# Shaping an antibody interface on yeast profilin

A tryptophan near the amino terminus of profilin, an actin-binding protein from Saccharomyces cerevisiae, marked the site addressed by this antibody Fv. Computation, not experiment, decided whether each change strengthened binding, weakened it or left it alone, and also supplied every structure.

Target sequence: MSWQAYTDNLIGTGKVDKAVIYSRAGDAVWATSGGLSLQPNEIGEIVQGFDNPAGLQSNGLHIQGQKFMLLRADDRSIYGRHDAEGVVCVRTKQTVIIAHYPPTVQAGEATKIVEQLADYLIGVQY

Starting Fv: VH: QVQLVQSGAEVKKPGASVKVSCKASGYNFTKYPINWMRQAPGQGLEWMGWILPKLKYQTYADKFQGRVTFTLDTSISTAYMELSRLRSDDTAVYYCARLQGPTREGLDYWGQGTLVTVSS VL: DVVMTQSPLSLPVTLGQPASISCRSSQSVLGRDTKDRLHWYLQKPGQSPQLLIYLATKSASGVPDRFSGSGSGTDFTLKISRVEAEDVGVYYCMQEVGTYGTFGQGTKLEIK

This is the structural model for those sequences.
């Protein structure tokens, strides 16, 4: 899987322990590392949340059945937290990147490396 | 005018290391992954791995894991490949090449190659 | 690793005649993003390889129209409609669908 090197390298930073890259519409998984797999309704709510966060604001962000408190939702970035762990979702021109960070990682470190990958992909029209 | 220029030929003894350079010009060095290949005399091409200069993301082929290291000097648009614990069967021409796009859509520009000869 | 098998390994051709080179992979090279990550390269004598065809069917910049690629999944073909003297060299297919790239063993095209 050609996208697999990107999710593998995300985990290799030590700042996230699971990562998945979806097509922008959320209808196909292009790569996954660390076993991150979303239910169809979970990815659907995230994709809609980039354009209209009302559903996420009302119901929370759900990843593999776990509810995360919504910290941020705008047209590019959706962040959630549960206890000391969290998720970072970032949309590019062709993808949605979703990563989970464990309690031992500060949220800012995880968001930074995911946002940096998103910046790169946007800069090369992905 | 995209160009990749590699360092000159080297002769090494078994057990030594070699470091081959690949200087890029004519494009934004940080946007395109650099791949490394080798070709033993009279043999086919073998992929060694890649590095993305912008993020320093990388992959090494399993065969070379633990012996090869890719590094960069982005200030001079240069990629490096270092192969350690050389053996006679590491004798080959080593190539760098630019990956077209972020997702492995072909190697569109290649360096001229660097002959590394390992002999006792 | 994905094994790439080319045939023939040696291909003598008369100038102006068509040529066809087969490449088969041990596993599908169709990515989850639906792209066949199979590429063709030509290495002319004494030169570095050059990209001819990428993503199975797309021509690289500056490549003459007489070169075409076809196939999907595991079975791919490079065709040259009319071989010219400058087409002499070794042709390689390469897959990049997974984590690692792998090349076929090469097909040496010669003019008889």
């Amino acid at each position: 899987m050609s996208w697999q090197a990107y999710t593998d390298n995300l985990i290799g930073t030590g700042k996230v322990d699971k990562a998945v890259i979806y097509s922008r519409a959320g209808d196909a998984v292009w790569a996954t590392s660390g076993g991150l797999s979303l239910q169809p309704n979970e990815i659907g709510e995230i994709v809609q949340g980039f354009d209209n966060p009302a559903g996420l604001q009302s119901n929370g962000l759900h990843i593999q059945g776990q509810k995360f408190m919504l910290l941020r939702a705008d047209d590019r970035s959706i962040y959630g937290r549960h206890d000391a762990e969290g998720v970072v979702c970032v949309r590019t021109k062709q993808t949605v990147i979703i990563a989970h960070y464990p309690p031992t990682v500060q949220a800012g470190e995880a968001t930074k490396i995911v946002e940096q990958l998103a910046d790169y992909l946007i800069g090369v029209q992905y | 005018q995209v160009q990749l220029v590699q360092s000159g030929a080297e002769v090494k003894k078994p057990g030594a290391s070699v470091k081959v350079s690949c200087k890029a010009s004519g494009y934004n060095f940080t946007k395109y992954p650099i791949n490394w290949m080798r070709q033993a005399p009279g043999q086919g091409l073998e992929w060694m791995g890649w590095i993305l200069p912008k993020l320093k993301y990388q992959t090494y082929a399993d065969k070379f894991q633990g012996r090869v290291t890719f590094t960069l000097d982005t200030s001079i648009s240069t990629a490096y490949m270092e192969l350690s614990r050389l053996r006679s069967d590491d004798t080959a021409v080593y190539y760098c090449a630019r990956l077209q796009g972020p997702t492995r859509e072909g190697l569109d520009y290649w360096g001229q190659g660097t002959l590394v000869t390992v002999s006792s | 690793d994905v094994v790439m098998t080319q045939s023939p390994l040696s291909l003598p051709v008369t100038l102006g005649q068509p040529a066809s080179i087969s490449c088969r992979s041990s596993q599908s090279v169709l990515g989850r993003d639906t792209k066949d990550r199979l590429h063709w390269y030509l290495q002319k004598p004494g030169q570095s390889p050059q990209l001819l065809i990428y993503l199975a069917t797309k021509s690289a910049s500056g490549v003459p129209d007489r070169f075409s690629g076809s196939g999907s999944g595991t079975d791919f073909t490079l065709k040259i409609s009319r071989v010219e003297a400058e087409d002499v060299g070794v042709y390689y297919c390469m897959q990049e669908v997974g984590t690692y790239g792998t090349f076929g063993q090469g097909t040496k095209l010669e003019i008889k």

Residues are numbered sequentially along each chain. In the starting model, target W3 lay against heavy-chain T103 and hydrogen-bonded to light-chain D33. Heavy-chain CDR-H2 covered the target's helical residues A5, Y6, N9, Q116, L117 and Y120, while CDR-H3 reached both ends of the target chain, at S2 and Y126. Each design was made from, and compared with, the best one so far, called the baseline.

## Design 1

Heavy-chain T59M+E105M was computed to be neutral, and the baseline stood. In CDR-H2, methionine 59 rested against target A5, which threonine had only grazed. In CDR-H3, methionine 105 gave up the glutamate's hydrogen bond to target Y126. Added nonpolar contact may have offset the polar loss.

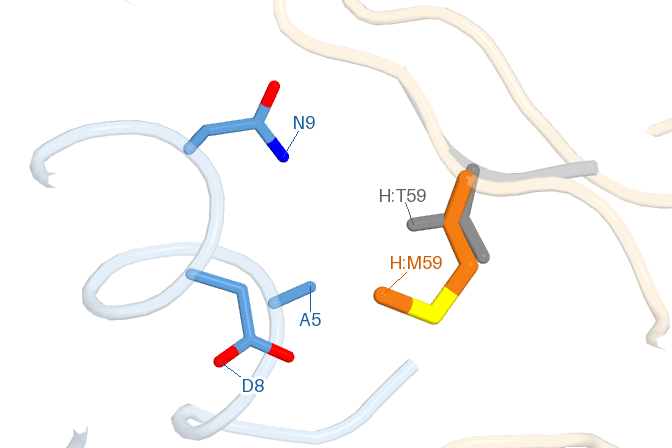
Heavy-chain T59M near target A5, D8 and N9, with the old side chain gray, the new one orange and target residues blue. These views use one predicted model apiece and draw its polar contacts as dashes; some don't hold up in repeat predictions, and the text doesn't count them.

## Design 2

The pair heavy-chain T59Y+P102L was computed to be unfavorable and was dropped. In CDR-H3, P102 had nestled against target Y120, V124 and Y126 while its backbone hydrogen-bonded to Y6. The pose now shifted, leaving leucine against target Q125 and Y126, and tyrosine 59 scarcely reached A5. Losing the rigid proline may have unseated the loop, although neither change was tested alone.

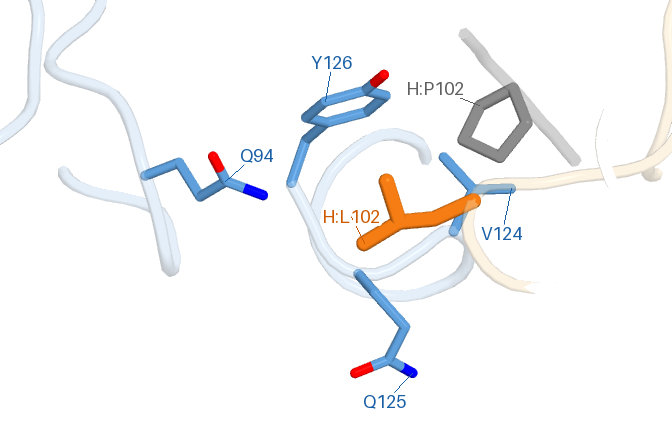
Heavy-chain P102L near target Q94, V124, Q125 and Y126, with the old binder laid onto the new pose.

## Design 3

Heavy-chain K31V+K54D was computed to be probably unfavorable, so it was not kept. Valine 31 in CDR-H1 retained the backbone hydrogen bond to target Y120 and the contact with V124, and aspartate 54 in CDR-H2 still met Y120. The contacts did not explain the result.

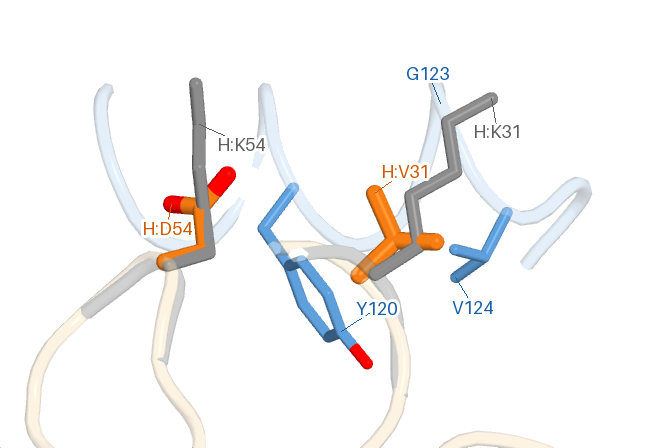
Heavy-chain K31V+K54D beside target Y120, G123 and V124.

## Design 4

Heavy-chain K31L+Y57F, computed to be slightly favorable, became the baseline. Leucine 31 kept the backbone bond to target Y120 and now lay against that residue as well as V124. In CDR-H2, phenylalanine 57 added target L10 to the tyrosine's contacts with Y6 and N9. Both changes removed polar groups beside hydrophobic surface, a plausible source of the small gain.

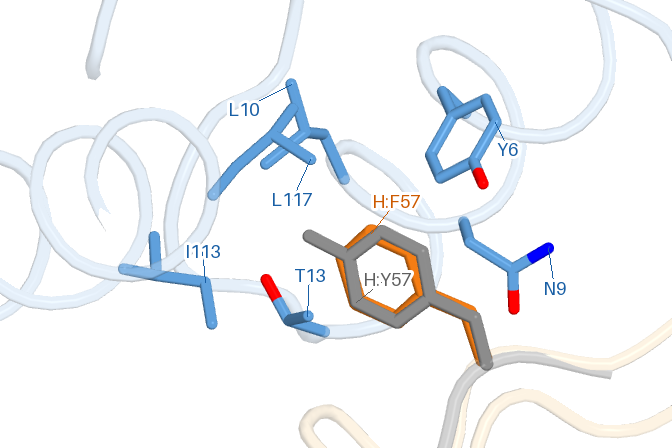
Heavy-chain Y57F among target Y6, N9, L10, T13, I113 and L117.

## Design 5

In CDR-L1, light-chain R32F+D33L was computed to be unfavorable and was discarded. Phenylalanine 32 reached target W3 in addition to W30, but leucine 33 lost the aspartate's hydrogen bond to W3 and made no stable contact. Heavy-chain P102 also lost its bond to target Y6. A tryptophan ring carries an NH donor, so an acceptor may suit W3 better than a purely nonpolar neighbor.

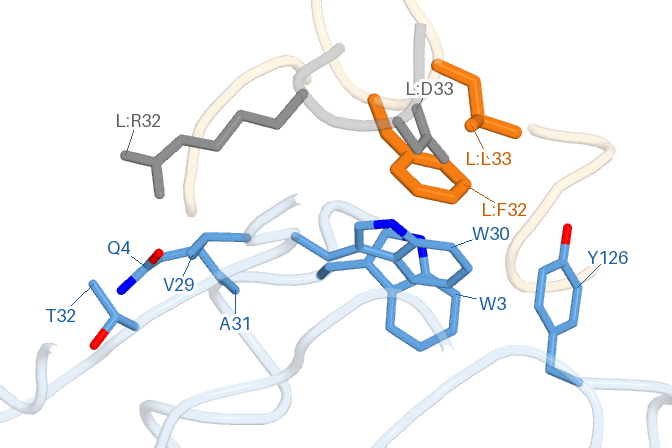
Light-chain R32F+D33L near target W3, V29 and W30.

## Design 6

Combining heavy-chain R104T + light-chain R32G was computed to be favorable, and both changes entered the baseline. Threonine 104 in CDR-H3 preserved the backbone-to-backbone bond with target M1 and the contacts with M1 and S2. Glycine 32 largely withdrew from target W30, while light-chain G98 gained a backbone bond to S2. Removing long, charged side chains may have eased the fit around the target's amino terminus, but the credit could not be divided.

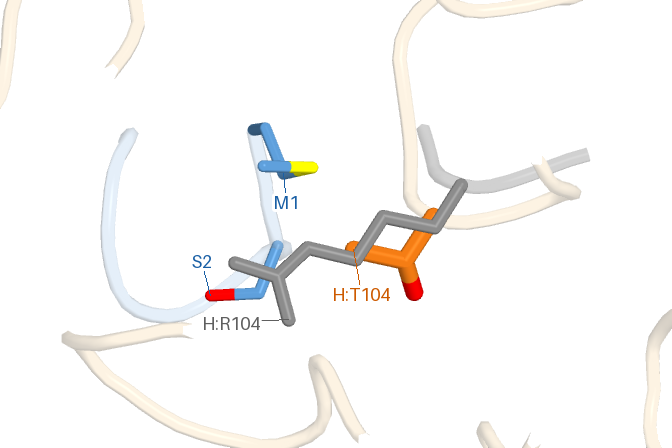
Heavy-chain R104T beside target M1 and S2.

## Design 7

The reversal heavy-chain F57Y was computed to be neutral, and phenylalanine stayed. Either ring contacted target Y6 and N9, so the hydroxyl seemed to matter little. This hinted that heavy-chain K31L had supplied the small gain in design 4, though the background had since changed.

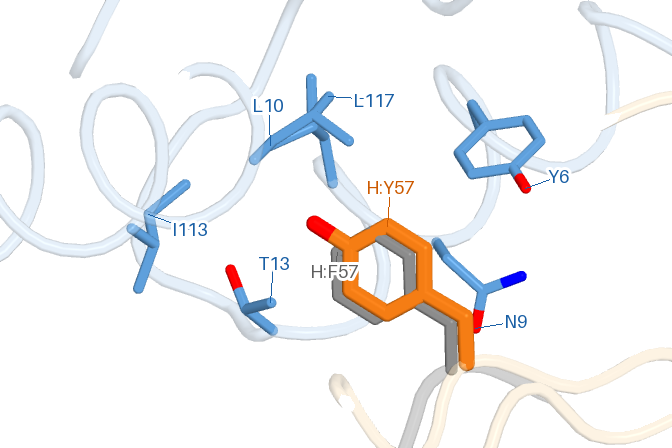
Heavy-chain F57Y near target Y6, N9, L10 and L117.

## Design 8

Heavy-chain T103P + light-chain G101A was computed to make no appreciable difference and was not adopted. Proline 103 extended the threonine's contact with target W3 to S2, Y6 and Y126, and alanine 101 reached M1. However, the backbone bond of neighboring heavy-chain P102 moved from target Y6 to Y126, and its contact with Y120 disappeared. Gains and losses apparently canceled.

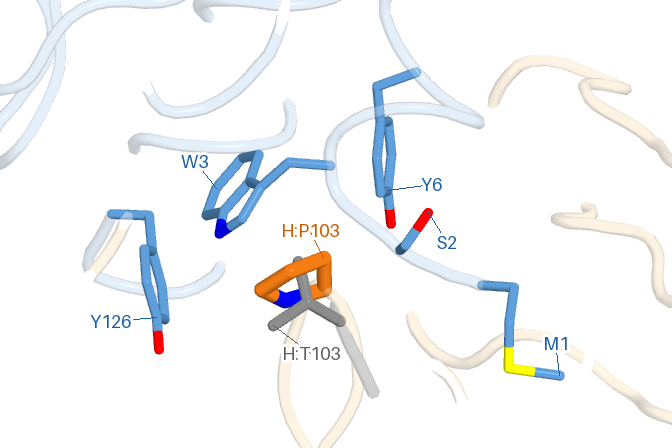
Heavy-chain T103P among target M1, S2, W3, Y6 and Y126.

## Design 9

For heavy-chain T103P + light-chain E96S, the computed effect was neutral, leaving the baseline unchanged. The proline met target M1, S2, W3 and Y6, and serine 96 in CDR-L3 engaged M1 more closely than glutamate had. Elsewhere, heavy-chain L31 lost target V124 and heavy-chain L52 lost Y6, suggesting that contact had merely been redistributed.

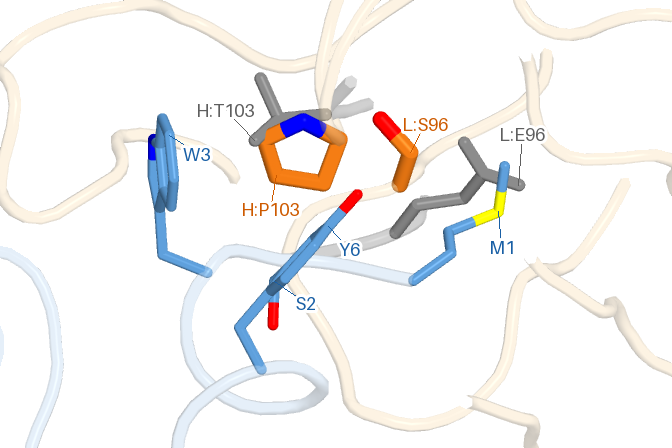
Heavy-chain T103P + light-chain E96S near target M1, S2, W3 and Y6.

## Design 10

On its own, heavy-chain P102F was computed to be unfavorable, so proline remained. Phenylalanine kept the backbone bond to target Y6 and touched W3, Y6 and L121 in addition to the proline's partners. Yet heavy-chain L31, L99 and T104 lost contact with target V124, M1 and S2, respectively. Proline is compact and restricts its own backbone, and those properties probably mattered more here than extra surface.

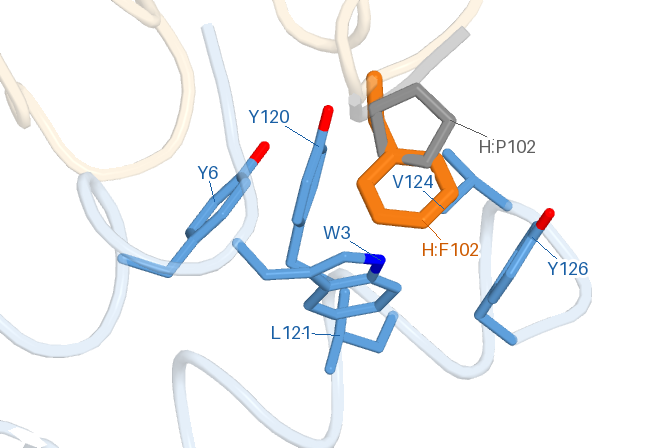
Heavy-chain P102F among target W3, Y6, Y120, L121, V124 and Y126.

## Design 11

Heavy-chain F57L was computed to be unfavorable and was set aside. Leucine still reached target Y6 and N9, but other contacts lapsed, including that between heavy-chain L52 and target Y6. Since phenylalanine and tyrosine had been interchangeable, a flat aromatic ring appeared to fit this helix face better than a branched side chain.

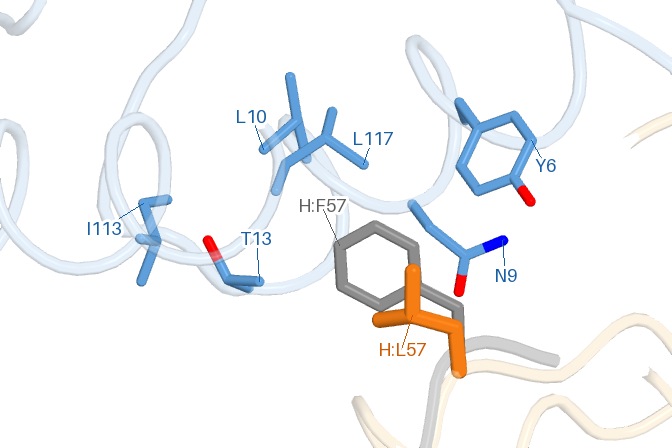
Heavy-chain F57L near target Y6, N9, L10 and I113.

## Design 12

Together, heavy-chain F57Y+T103P were computed to be neutral, and neither was retained. Tyrosine 57 added target L117, and proline 103 added S2 and Y6. As in design 8, heavy-chain P102 traded its bond to target Y6 for one to Y126 and left Y120, which may have offset the additions.

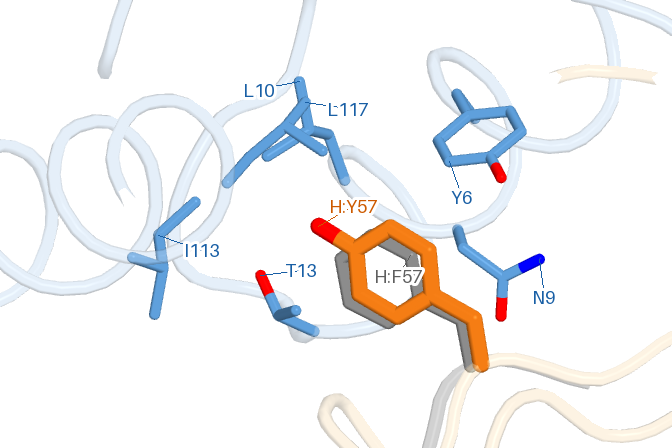
Heavy-chain F57Y beside target Y6, N9, I113 and L117.

## Design 13

Heavy-chain Q58I+T103P had a neutral computed effect, and the baseline held. Position 58 in CDR-H2 bonded to target N9 through its backbone, which isoleucine could do as well as glutamine. Proline 103 again spread beyond target W3, here to Y6 and Y126, while heavy-chain P102 again lost its bond to Y6 and its contact with Y120.

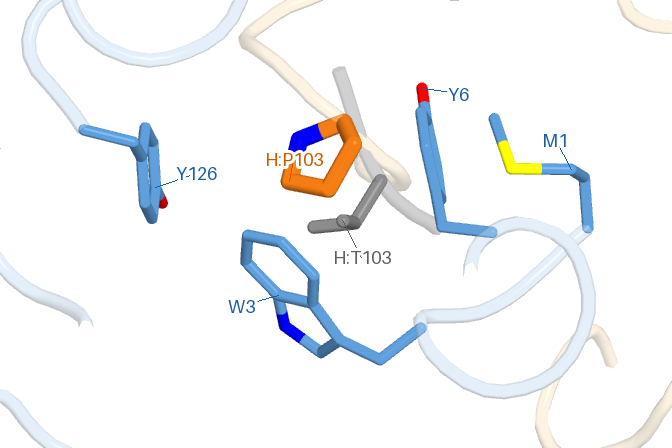
Heavy-chain T103P near target M1, W3, Y6 and Y126.

## Design 14

The single change heavy-chain L99E was computed to be favorable and was carried forward. Leucine at this CDR-H3 position had lain against target M1, whereas glutamate only brushed it. Heavy-chain L52 and F57 now met M1 and heavy-chain W50 met S2, although heavy-chain T104 lost its backbone bond to M1. The target's amino terminus may have settled better against CDR-H2. Attraction between glutamate and the terminal amino group was also conceivable, but no such salt bridge appeared among the contacts.

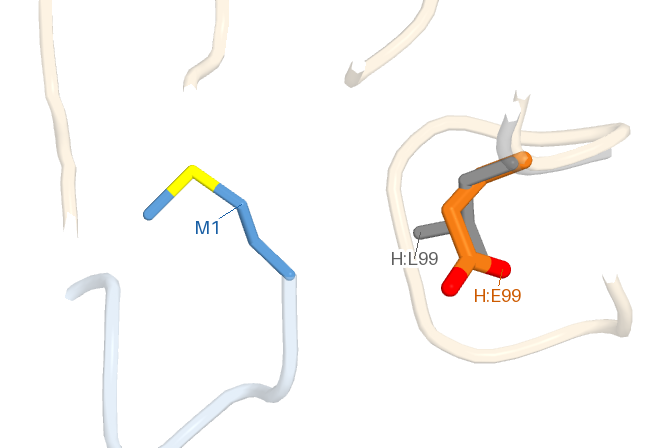
Heavy-chain L99E beside target M1.

## Design 15

Light-chain G32Y+D33W was computed to be unfavorable and went no further. Tyrosine 32 leaned on target V29 and W30, which glycine had hardly reached. Tryptophan 33 contacted target W3 and W30 but lacked the aspartate's hydrogen bond to W3. As in design 5, added hydrophobic bulk seemed a poor exchange for that bond.

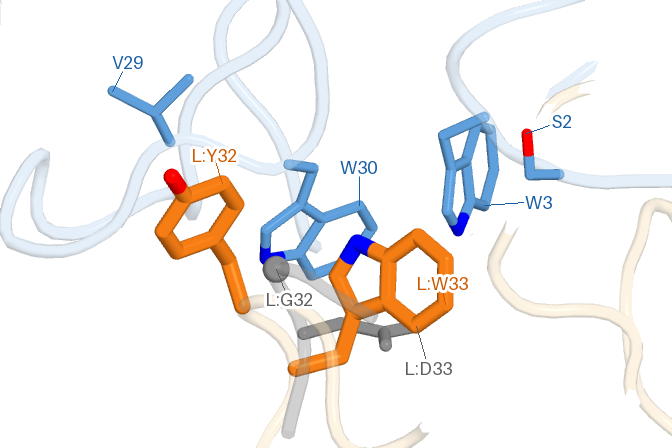
Light-chain G32Y+D33W near target S2, W3, V29 and W30.

## Design 16

Heavy-chain P102L + light-chain D33Y was computed to be strongly unfavorable, and the baseline was kept. Leucine 102 preserved the proline's contacts and also pressed against target W3 and Y6. Tyrosine 33 bonded to the backbone of target W3, replacing the aspartate's bond, and lost W30. Heavy-chain W50 parted from target S2 and A5. Larger residues at both positions may have disturbed the fit, though their shares were unresolved.

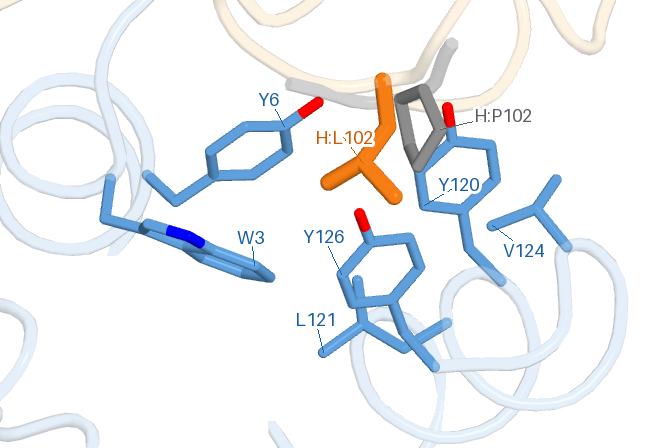
Heavy-chain P102L among target W3, Y6, Y120, L121, V124 and Y126.

## Design 17

The computed effect of heavy-chain L52Y+T103S was strongly unfavorable, and both changes were rejected. In CDR-H2, L52 had bridged target M1, Y6 and Y120, but tyrosine kept only Y120. Serine 103 stayed against target W3 and gained hydrogen bonds to the backbone of M1 and W3. The broken bridge was the likelier cause, although no design isolated it.

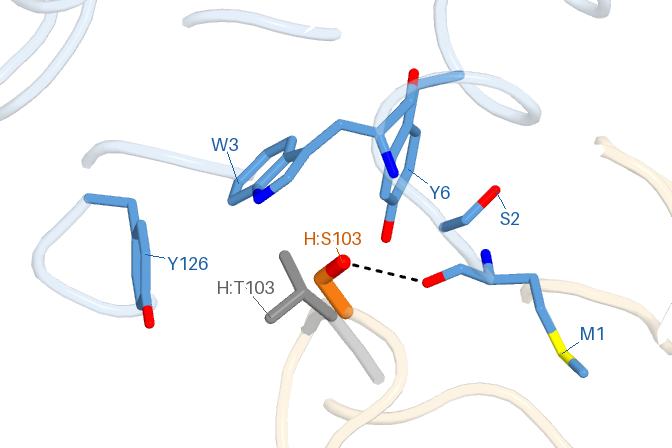
Heavy-chain T103S near target M1, S2, W3, Y6 and Y126.

## Design 18

Heavy-chain W50Q + light-chain G32Y was computed to be neutral and did not replace the baseline. Glutamine 50 in CDR-H2 held target M1 but lost the tryptophan's contacts with S2 and A5, while tyrosine 32 met W30. The tolerance of G32Y here pointed toward light-chain D33W as the liability in design 15, unless the present changes had compensated for each other.

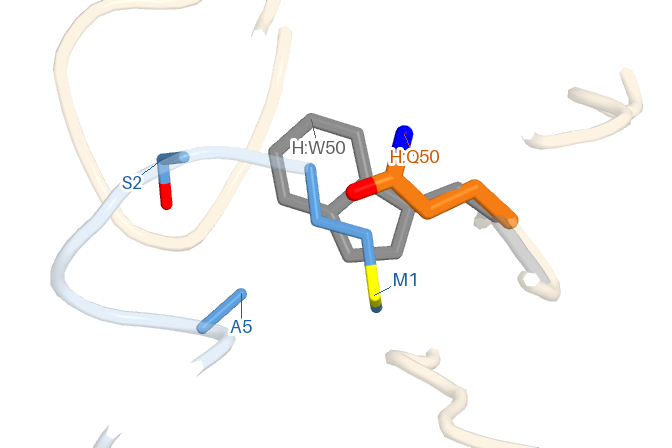
Heavy-chain W50Q beside target M1, S2 and A5.

## The final design

Design 14 was the best overall and was computed to be strongly favorable relative to the start. It carried heavy-chain K31L+Y57F+L99E+R104T and light-chain R32G.

Final Fv: VH: QVQLVQSGAEVKKPGASVKVSCKASGYNFTLYPINWMRQAPGQGLEWMGWILPKLKFQTYADKFQGRVTFTLDTSISTAYMELSRLRSDDTAVYYCAREQGPTTEGLDYWGQGTLVTVSS VL: DVVMTQSPLSLPVTLGQPASISCRSSQSVLGGDTKDRLHWYLQKPGQSPQLLIYLATKSASGVPDRFSGSGSGTDFTLKISRVEAEDVGVYYCMQEVGTYGTFGQGTKLEIK

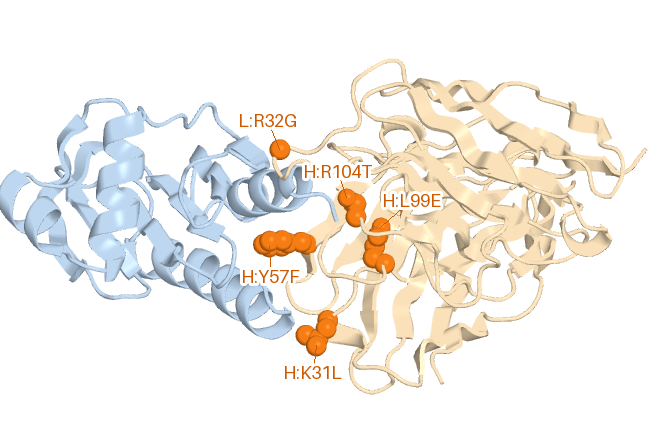
The whole final complex, with the target pale blue, the binder pale orange and side chains that differ from the start as orange spheres.

## What this target wants from a binder

The predictions favored closely fitted nonpolar residues over the target's helices. Heavy-chain P102 linked target Y6 to Y120, V124 and Y126, heavy-chain L52 bridged M1, Y6 and Y120, and heavy-chain L31 and L55 flanked Y120. Heavy-chain position 57 did best with an aromatic ring, either phenylalanine or tyrosine, against target Y6 and N9.

Near the target's amino terminus, the predictions favored polar or small residues: light-chain aspartate 33 bonded to W3, heavy-chain glutamate 99 beside M1, and, as a pair, heavy-chain threonine 104 and light-chain glycine 32 in place of arginines. Backbone hydrogen bonds from heavy-chain 31, 58 and 102 and light-chain 98 to target Y120, N9, Y6 and S2, respectively, also supported the modeled interface.

The clearest changes to avoid were a bulky residue at heavy-chain 102 and leucine at heavy-chain 57. Paired changes also argued against large hydrophobic residues at light-chain 33 and tyrosine at heavy-chain 52. Extra contact at one position often came with losses elsewhere, so it was not in itself a sign of stronger predicted binding.